# Fitting a minibinder to a histidine phosphatase family protein

How does a small helical protein grip a surface where acidic and basic side chains lie among aromatic rings and short hydrophobic patches? It must cover the greasy spots while giving the polar groups partners that make up for the water they lose. That is the problem posed by this site on a histidine phosphatase family protein from Gammaproteobacteria.

Target sequence: MFCNHRNQNTMENSRELMLLRHGKSSWETPANDFDRDVTDKGKHHAEEIGLWLKQHQKTPDYVICSPARRAQITAEIVCQTLGIAKEDINYEHQLYNADVSDIFNTLKTCPPHSRRVLVVGHNPSIEIMVQQLSINQSISNIDRSEPIRPATLICFAIDKDWNELSPHSAKLTSITHGKYLS

The binder has 73 residues, with an N-terminal loop leading into three helices.

Starting design: HEIFLTRYDIKSMLRLAQRGADLKIVLSVMRKRIKAHKEDIKELSGEEKELAEKRLKEALETLKIIEEMERAQ

Structure prediction before any mutation:
Amino acid sequence: MFCNHRNQNTMENSRELMLLRHGKSSWETPANDFDRDVTDKGKHHAEEIGLWLKQHQKTPDYVICSPARRAQITAEIVCQTLGIAKEDINYEHQLYNADVSDIFNTLKTCPPHSRRVLVVGHNPSIEIMVQQLSINQSISNIDRSEPIRPATLICFAIDKDWNELSPHSAKLTSITHGKYLS
Amino acid sequence: HEIFLTRYDIKSMLRLAQRGADLKIVLSVMRKRIKAHKEDIKELSGEEKELAEKRLKEALETLKIIEEMERAQ
């Protein structure tokens, strides 16, 4: 009888998607939204998310980020904490002012070998993406009674190739708030 | 204080609705954010409160538009 390598197959076939809303940003002004920056508090929360990822052995092997200043700075701090060079952050302009389809299309271009992908972006597209992606109807409503705050990390387990990702195809596994980690 | 609705957020909600996002999901997210925004206003004063009240009015107007879009489906 051939022995089933179930644990090895699960790890080889499983992927993790991590969605991060950028850190707390300065008050909006009439000026350029693209350049609006992260506050010192927002930087601290981003650092706490990076430490949490390191502690839980969730270092991403592929990082995708909106080019907006607040997302860029958040991603750079998280990556610095994890020992990932900032030059390895993949910027995707379509994550700024993203439709949900823009996020799906971006994920479909992930390298096939990537097992743990971090996406740093914005609400409301992240909030809507979370609801559209989740297969766990009963769990999703309980954990999402409040808006997704800045520096909140949402993790999904995915059993599909990135190019086959579809609505209602991922299991929500955790929601982690940078604000509450310190 | 955290304000959950900025100009970026409100414009994004409308764009998502216009570009084919699930309107029930958009409305659910938007109503939840409006509720949190109303609570945050209570702790604001001065120019910050004035901006937050302006954004609340804009969000409610946008919510009405998206509700009309859902009814038209």

All structures and binding effects here are computed predictions, not laboratory measurements. Each step applies a pair of edits to the best design so far, and the pair is carried forward only if it ranks better.

## The first helix and the loops

Step 1 makes Y8N and L44F. This variant is predicted to bind less strongly than the starting design. On the binder's first helix, Tyr8 rests against the target's Asp33, Tyr96, Asn97 and His122 and hydrogen-bonds to the Asn97 backbone. Asparagine offers only a hydrogen bond to Asn97. Binder loop position 44 meets target Trp27 with either side chain, so the missing tyrosine ring is the likelier cause.

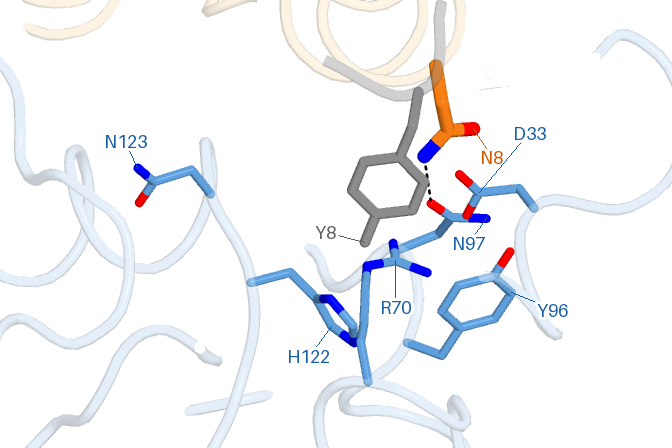
Y8N near target Asp33, Tyr96, Asn97 and His122, with the old side chain gray, the new one orange and target residues blue. Only one of the repeated predictions is pictured each time, with dashes for its possible hydrogen bonds; some don't hold up in repeat predictions, and the text doesn't count them.

Step 2 makes F4L and L16I. Relative to the best design so far, they strengthen the predicted association, and both are kept. Binder loop position 4 shifts from target Arg149 to Trp27, while its neighbor Ile3 gains target Pro147. On the first helix, position 16 stays against target Asp99 and Ile128 but trades Pro124 for Ser125. The loop may be better seated, though either edit could be responsible.

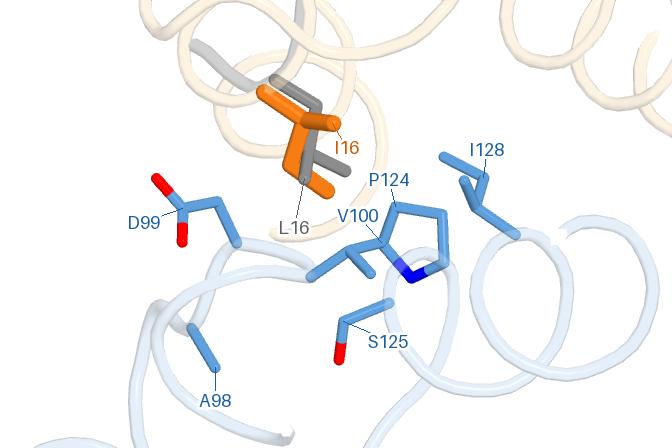
L16I among target Asp99, Pro124, Ser125 and Ile128.

## The second and third helices

Step 3 makes A52R and R55H. The change seems to hurt predicted binding. On the binder's third helix, Arg52 touches target Trp27 as alanine did, but His55 loses arginine's faint contact with that ring, and binder Leu4 comes away from it too. A long side chain at 52 may disturb the fit around the tryptophan.

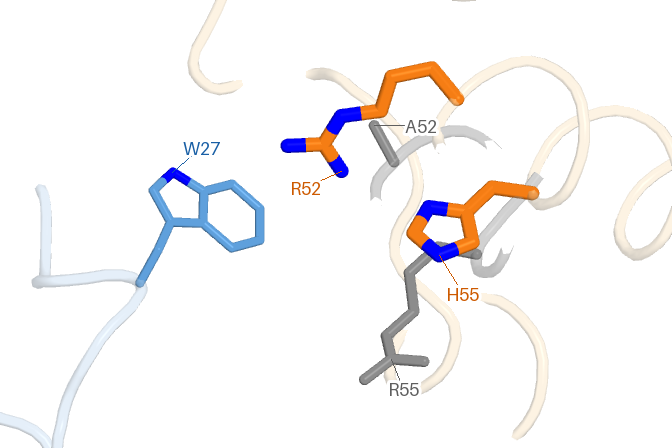
A52R and R55H beside target Trp27.

Step 4 makes K32D and L51F. Modeling suggests that the binder retains about the same affinity, so neither is adopted. Lys32, on the binder's second helix, lies along target Arg144 and Ser145 and hydrogen-bonds to the Arg144 backbone, whereas the short aspartate finds no lasting partner. On the third helix, Phe51 keeps target Trp27 and adds Glu28. A loss and a gain may cancel, or both may matter little.

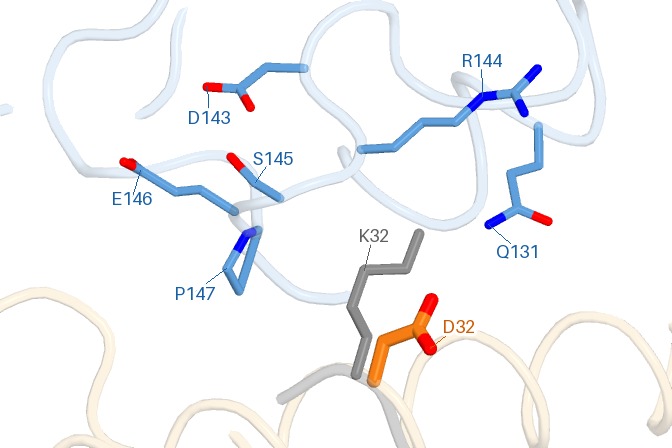
K32D beside target Asp143, Arg144 and Ser145.

Step 5 makes K32D and A52I. Following these edits, the binder is expected to bind far more weakly. Its Asp32 only grazes target Arg144, and Ile52 meets target Trp27 less fully than alanine did. The binder's loop also rearranges: Ile3 leaves target Pro147 and Arg149 for Trp27, Leu4 loses Trp27, and Glu2 settles against Arg149. Because K32D is tolerated alongside L51F, suspicion falls on the branched residue at 52.

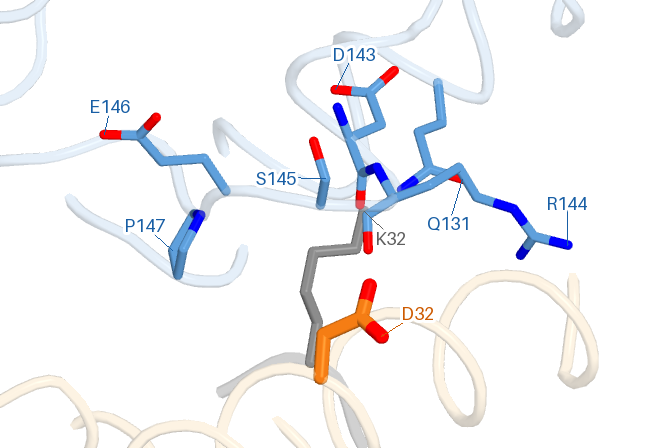
K32D with target Arg144, Ser145 and Pro147.

## Hydrogen bonds and charges across the interface

Step 6 makes Y8F and I25K. In summary, this is a predicted setback. Binder Phe8 keeps the ring contacts but, lacking a hydroxyl, loses the hydrogen bond to the target's Asn97 backbone. On the second helix, Lys25 retains target Gln131 and Gln132 but gives up hydrophobic Ile128. Either loss could matter, and new links from binder Ser12 to target Asn97 and binder Arg15 to target Asp102 apparently do not compensate.

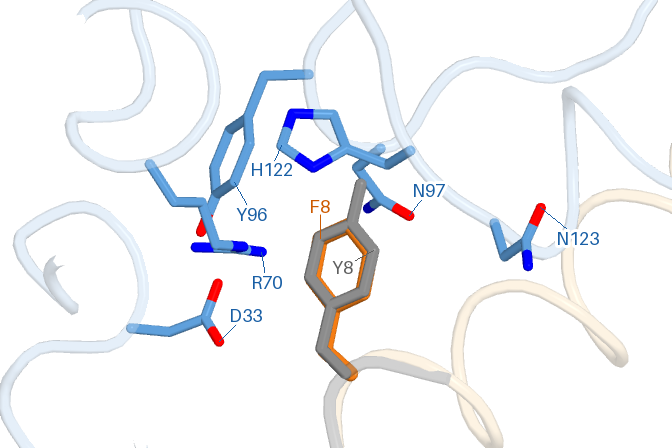
Y8F among target Asp33, Tyr96, Asn97 and His122.

Step 7 makes D9E and I16H, both on the first helix. In the model, this variant seems to bind more strongly than the best design so far, and it takes over. Binder Asp9 only brushes target Asn123 and Pro124. Glutamate, one carbon longer, lies against Pro124 and forms a salt bridge with target Arg21. Binder His16 keeps isoleucine's partners and adds target Val100, hydrogen-bonding to its backbone. Both edits plausibly help by reaching polar groups that the old side chains did not engage.

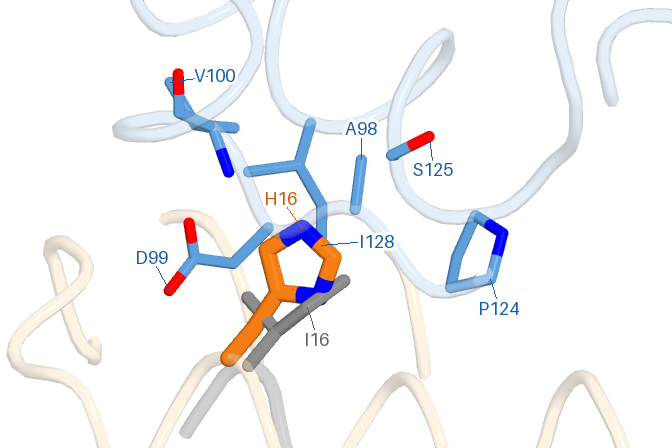
I16H among target Asp99, Val100, Ser125 and Ile128.

Step 8 makes E2Q and R7K. Relative to the best design so far, they leave the predicted association about the same and are set aside. Neutral Gln2 in the binder's loop gives up salt bridges to target Arg149 and Lys179, and Lys7 on the first helix loses a backbone hydrogen bond to target Glu28. Binder Tyr8 also slips from target Tyr96 and Asn97, while binder Arg15 gains Asn97. The contacts do not explain why these losses cost so little.

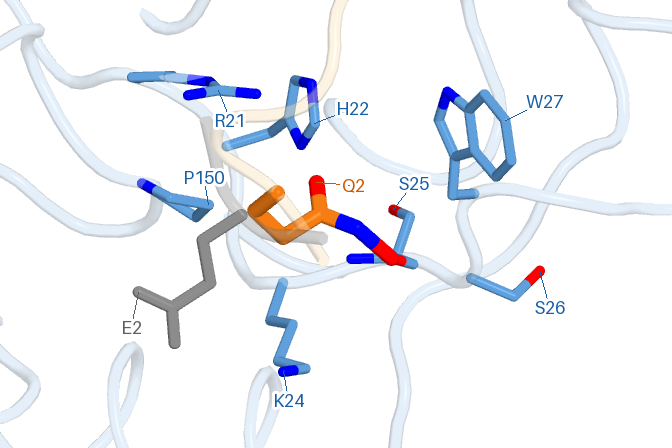
E2Q near target Lys24 and Pro150.

Step 9 makes R33Q and L51I. The change seems to do little to predicted binding and is not kept. On the binder's second helix, Arg33 touches target Pro147 and forms a salt bridge with Glu127, whereas glutamine only hydrogen-bonds to Glu127. Binder Lys32 now pairs with that glutamate, which may cover the loss. Binder Ile51 meets target Trp27 as leucine did.

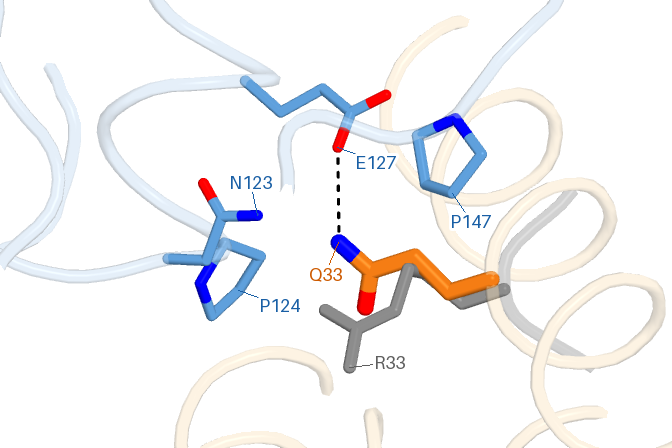
R33Q near target Glu127 and Pro147.

## The helical flanks and the N-terminal loop

Step 10 makes I25Q and R55L. Modeling suggests that the binder loses a great deal of affinity. Its Gln25 hydrogen-bonds to target Gln132 but no longer covers Ile128 or Gln131. Binder Arg55, which in the best design so far forms a salt bridge with target Glu28, becomes a leucine resting on Trp27. Giving up a hydrophobic contact and a charge pair together may account for the size of the drop.

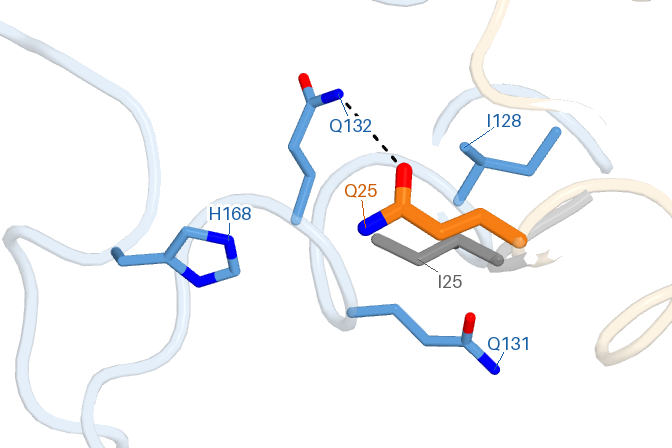
I25Q beside target Ile128, Gln131 and Gln132.

Step 11 makes I3V and I25K. Following these edits, predicted binding is weaker. The binder's smaller Val3 holds target Pro147 but loses Arg149, and Lys25 again lets go of target Ile128. Each polar replacement at 25 sheds that contact and ranks worse, suggesting a need for a nonpolar side chain, although a second edit is always present.

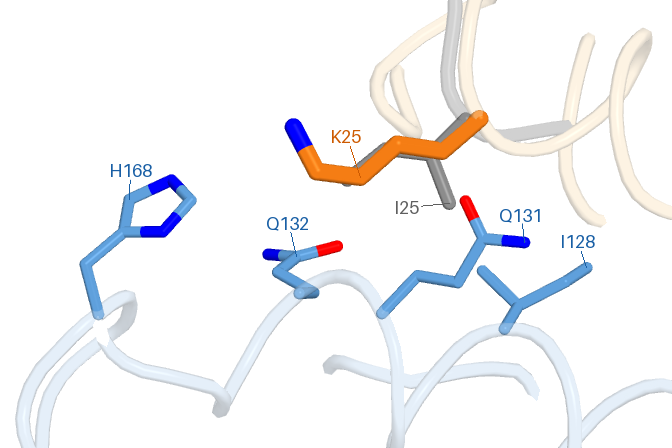
I25K beside target Ile128, Gln131 and Gln132.

Step 12 makes E2W and L4A. The computed verdict is a setback. Binder Trp2 spreads over target Pro147, Arg149 and Pro150 but cannot reproduce glutamate's salt bridges to Arg149 and Lys179. Binder Ala4 no longer reaches target Trp27, and binder Ile3 moves there from Pro147. Extra aromatic surface apparently does not repay the lost charge and leucine contact.

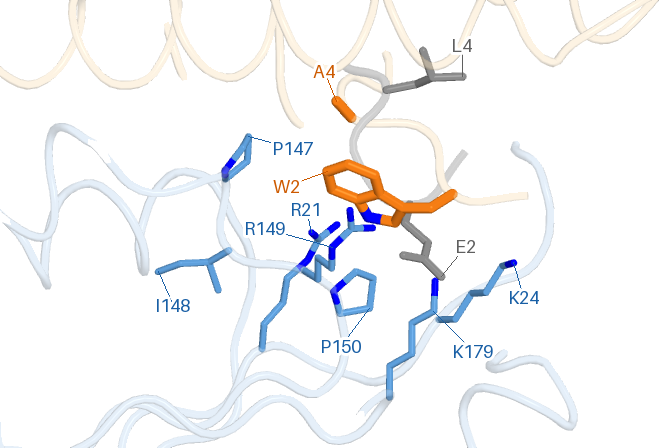
E2W and L4A with target Pro147, Arg149, Pro150 and Lys179.

Step 13 makes K32H and A52K. This variant is predicted to bind far less strongly than the best design so far. There, binder Lys32 hydrogen-bonds to the backbone of target Ile142 and runs along Ser145, Glu146 and Pro147. Histidine engages only Ser145. Binder Lys52 merely skims target Trp27, where alanine sat closely. Arginine, isoleucine and lysine at 52 all appear in poorer variants, consistent with a preference for a small residue.

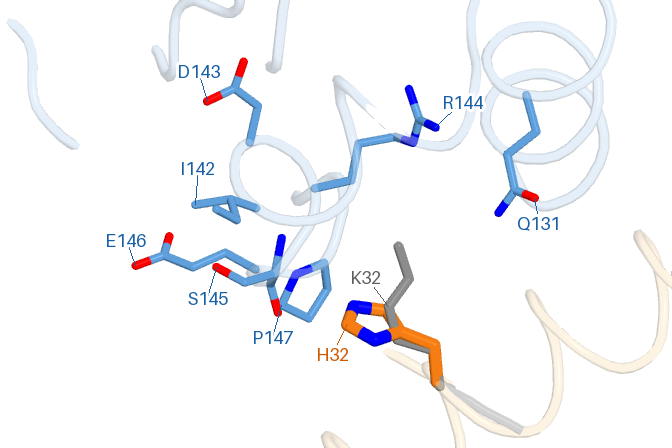
K32H near target Ile142, Ser145, Glu146 and Pro147.

Step 14 makes H1Q and V29L. Relative to the best design so far, they weaken the modeled association. The binder's first residue has only glancing contacts in either form, and position 29 on the second helix meets target Glu127 and Ile128 both before and after. Binder Glu2, His16 and Ile25 lose target Pro150, Val100 and Gln132, respectively. The larger leucine may nudge the helix, but the contacts give no clear cause.

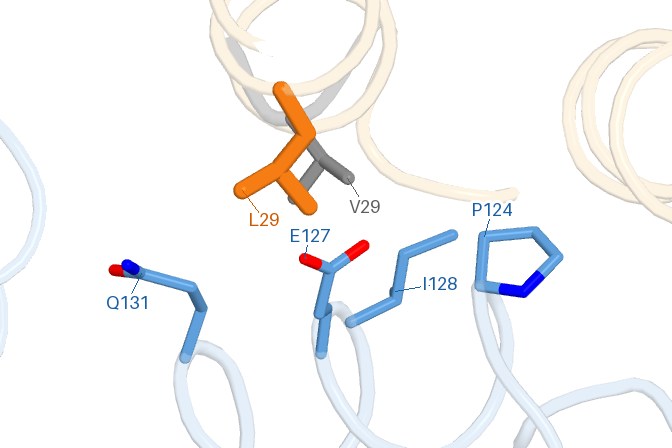
V29L beside target Glu127 and Ile128.

Step 15 makes E2D and I3F. The change seems to help predicted binding, and both edits are kept. Binder Asp2 preserves the salt bridges to target Arg149 and Lys179 and also pairs with Lys24. Binder Phe3 keeps target Pro147 and Arg149 and extends to Glu146, while binder His1 gains a backbone hydrogen bond to Lys24. The shorter acid may sit better in the basic cluster as the ring covers the surface beside it.

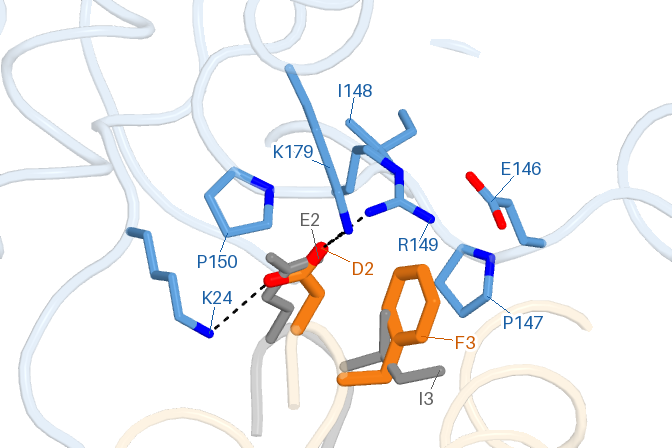
E2D and I3F among target Lys24, Glu146, Pro147, Arg149 and Lys179.

## The whole interface

The best design overall is the step 15 variant, predicted to bind far better than the start, with a confidently modeled interface. It carries E2D, I3F, F4L, D9E and L16H, the last by way of isoleucine.

Final design: HDFLLTRYEIKSMLRHAQRGADLKIVLSVMRKRIKAHKEDIKELSGEEKELAEKRLKEALETLKIIEEMERAQ

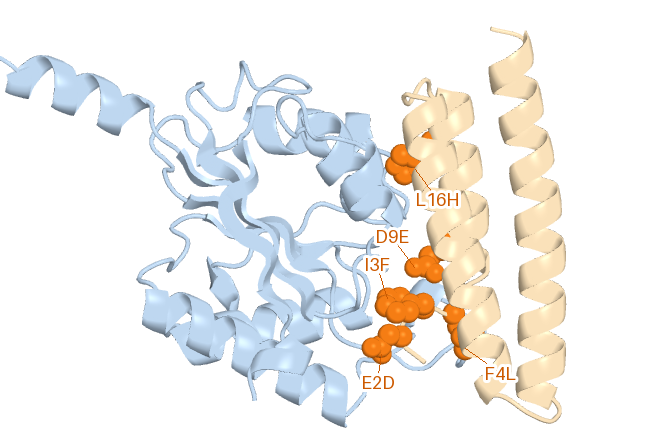
The final complex, with the target pale blue, the binder pale orange and side chains that differ from the start as orange spheres.

Because the edits come in pairs, preferences at single positions are inferences. In the binder's loop, the predictions favor aspartate at 2 facing target Lys24, Arg149 and Lys179, an aromatic ring at 3 over target Pro147, and leucine at 4 against target Trp27. On the first helix, they favor tyrosine at 8 beside target Asn97 and His122, an acid at 9 long enough to reach target Arg21, and histidine at 16 to bond with the target's Val100 backbone.

On the other helices, they favor isoleucine at 25 and valine at 29 over target Ile128, alanine at 52 against target Trp27, and arginine at 55 near target Glu28. Binder positions 7, 33 and 51 appear to tolerate the replacements tried, and the evidence for lysine at 32 is mixed. The predictions argue against shrinking binder positions 3, 4 or 8 to small side chains, placing a polar residue at 25, or adding bulk at 52.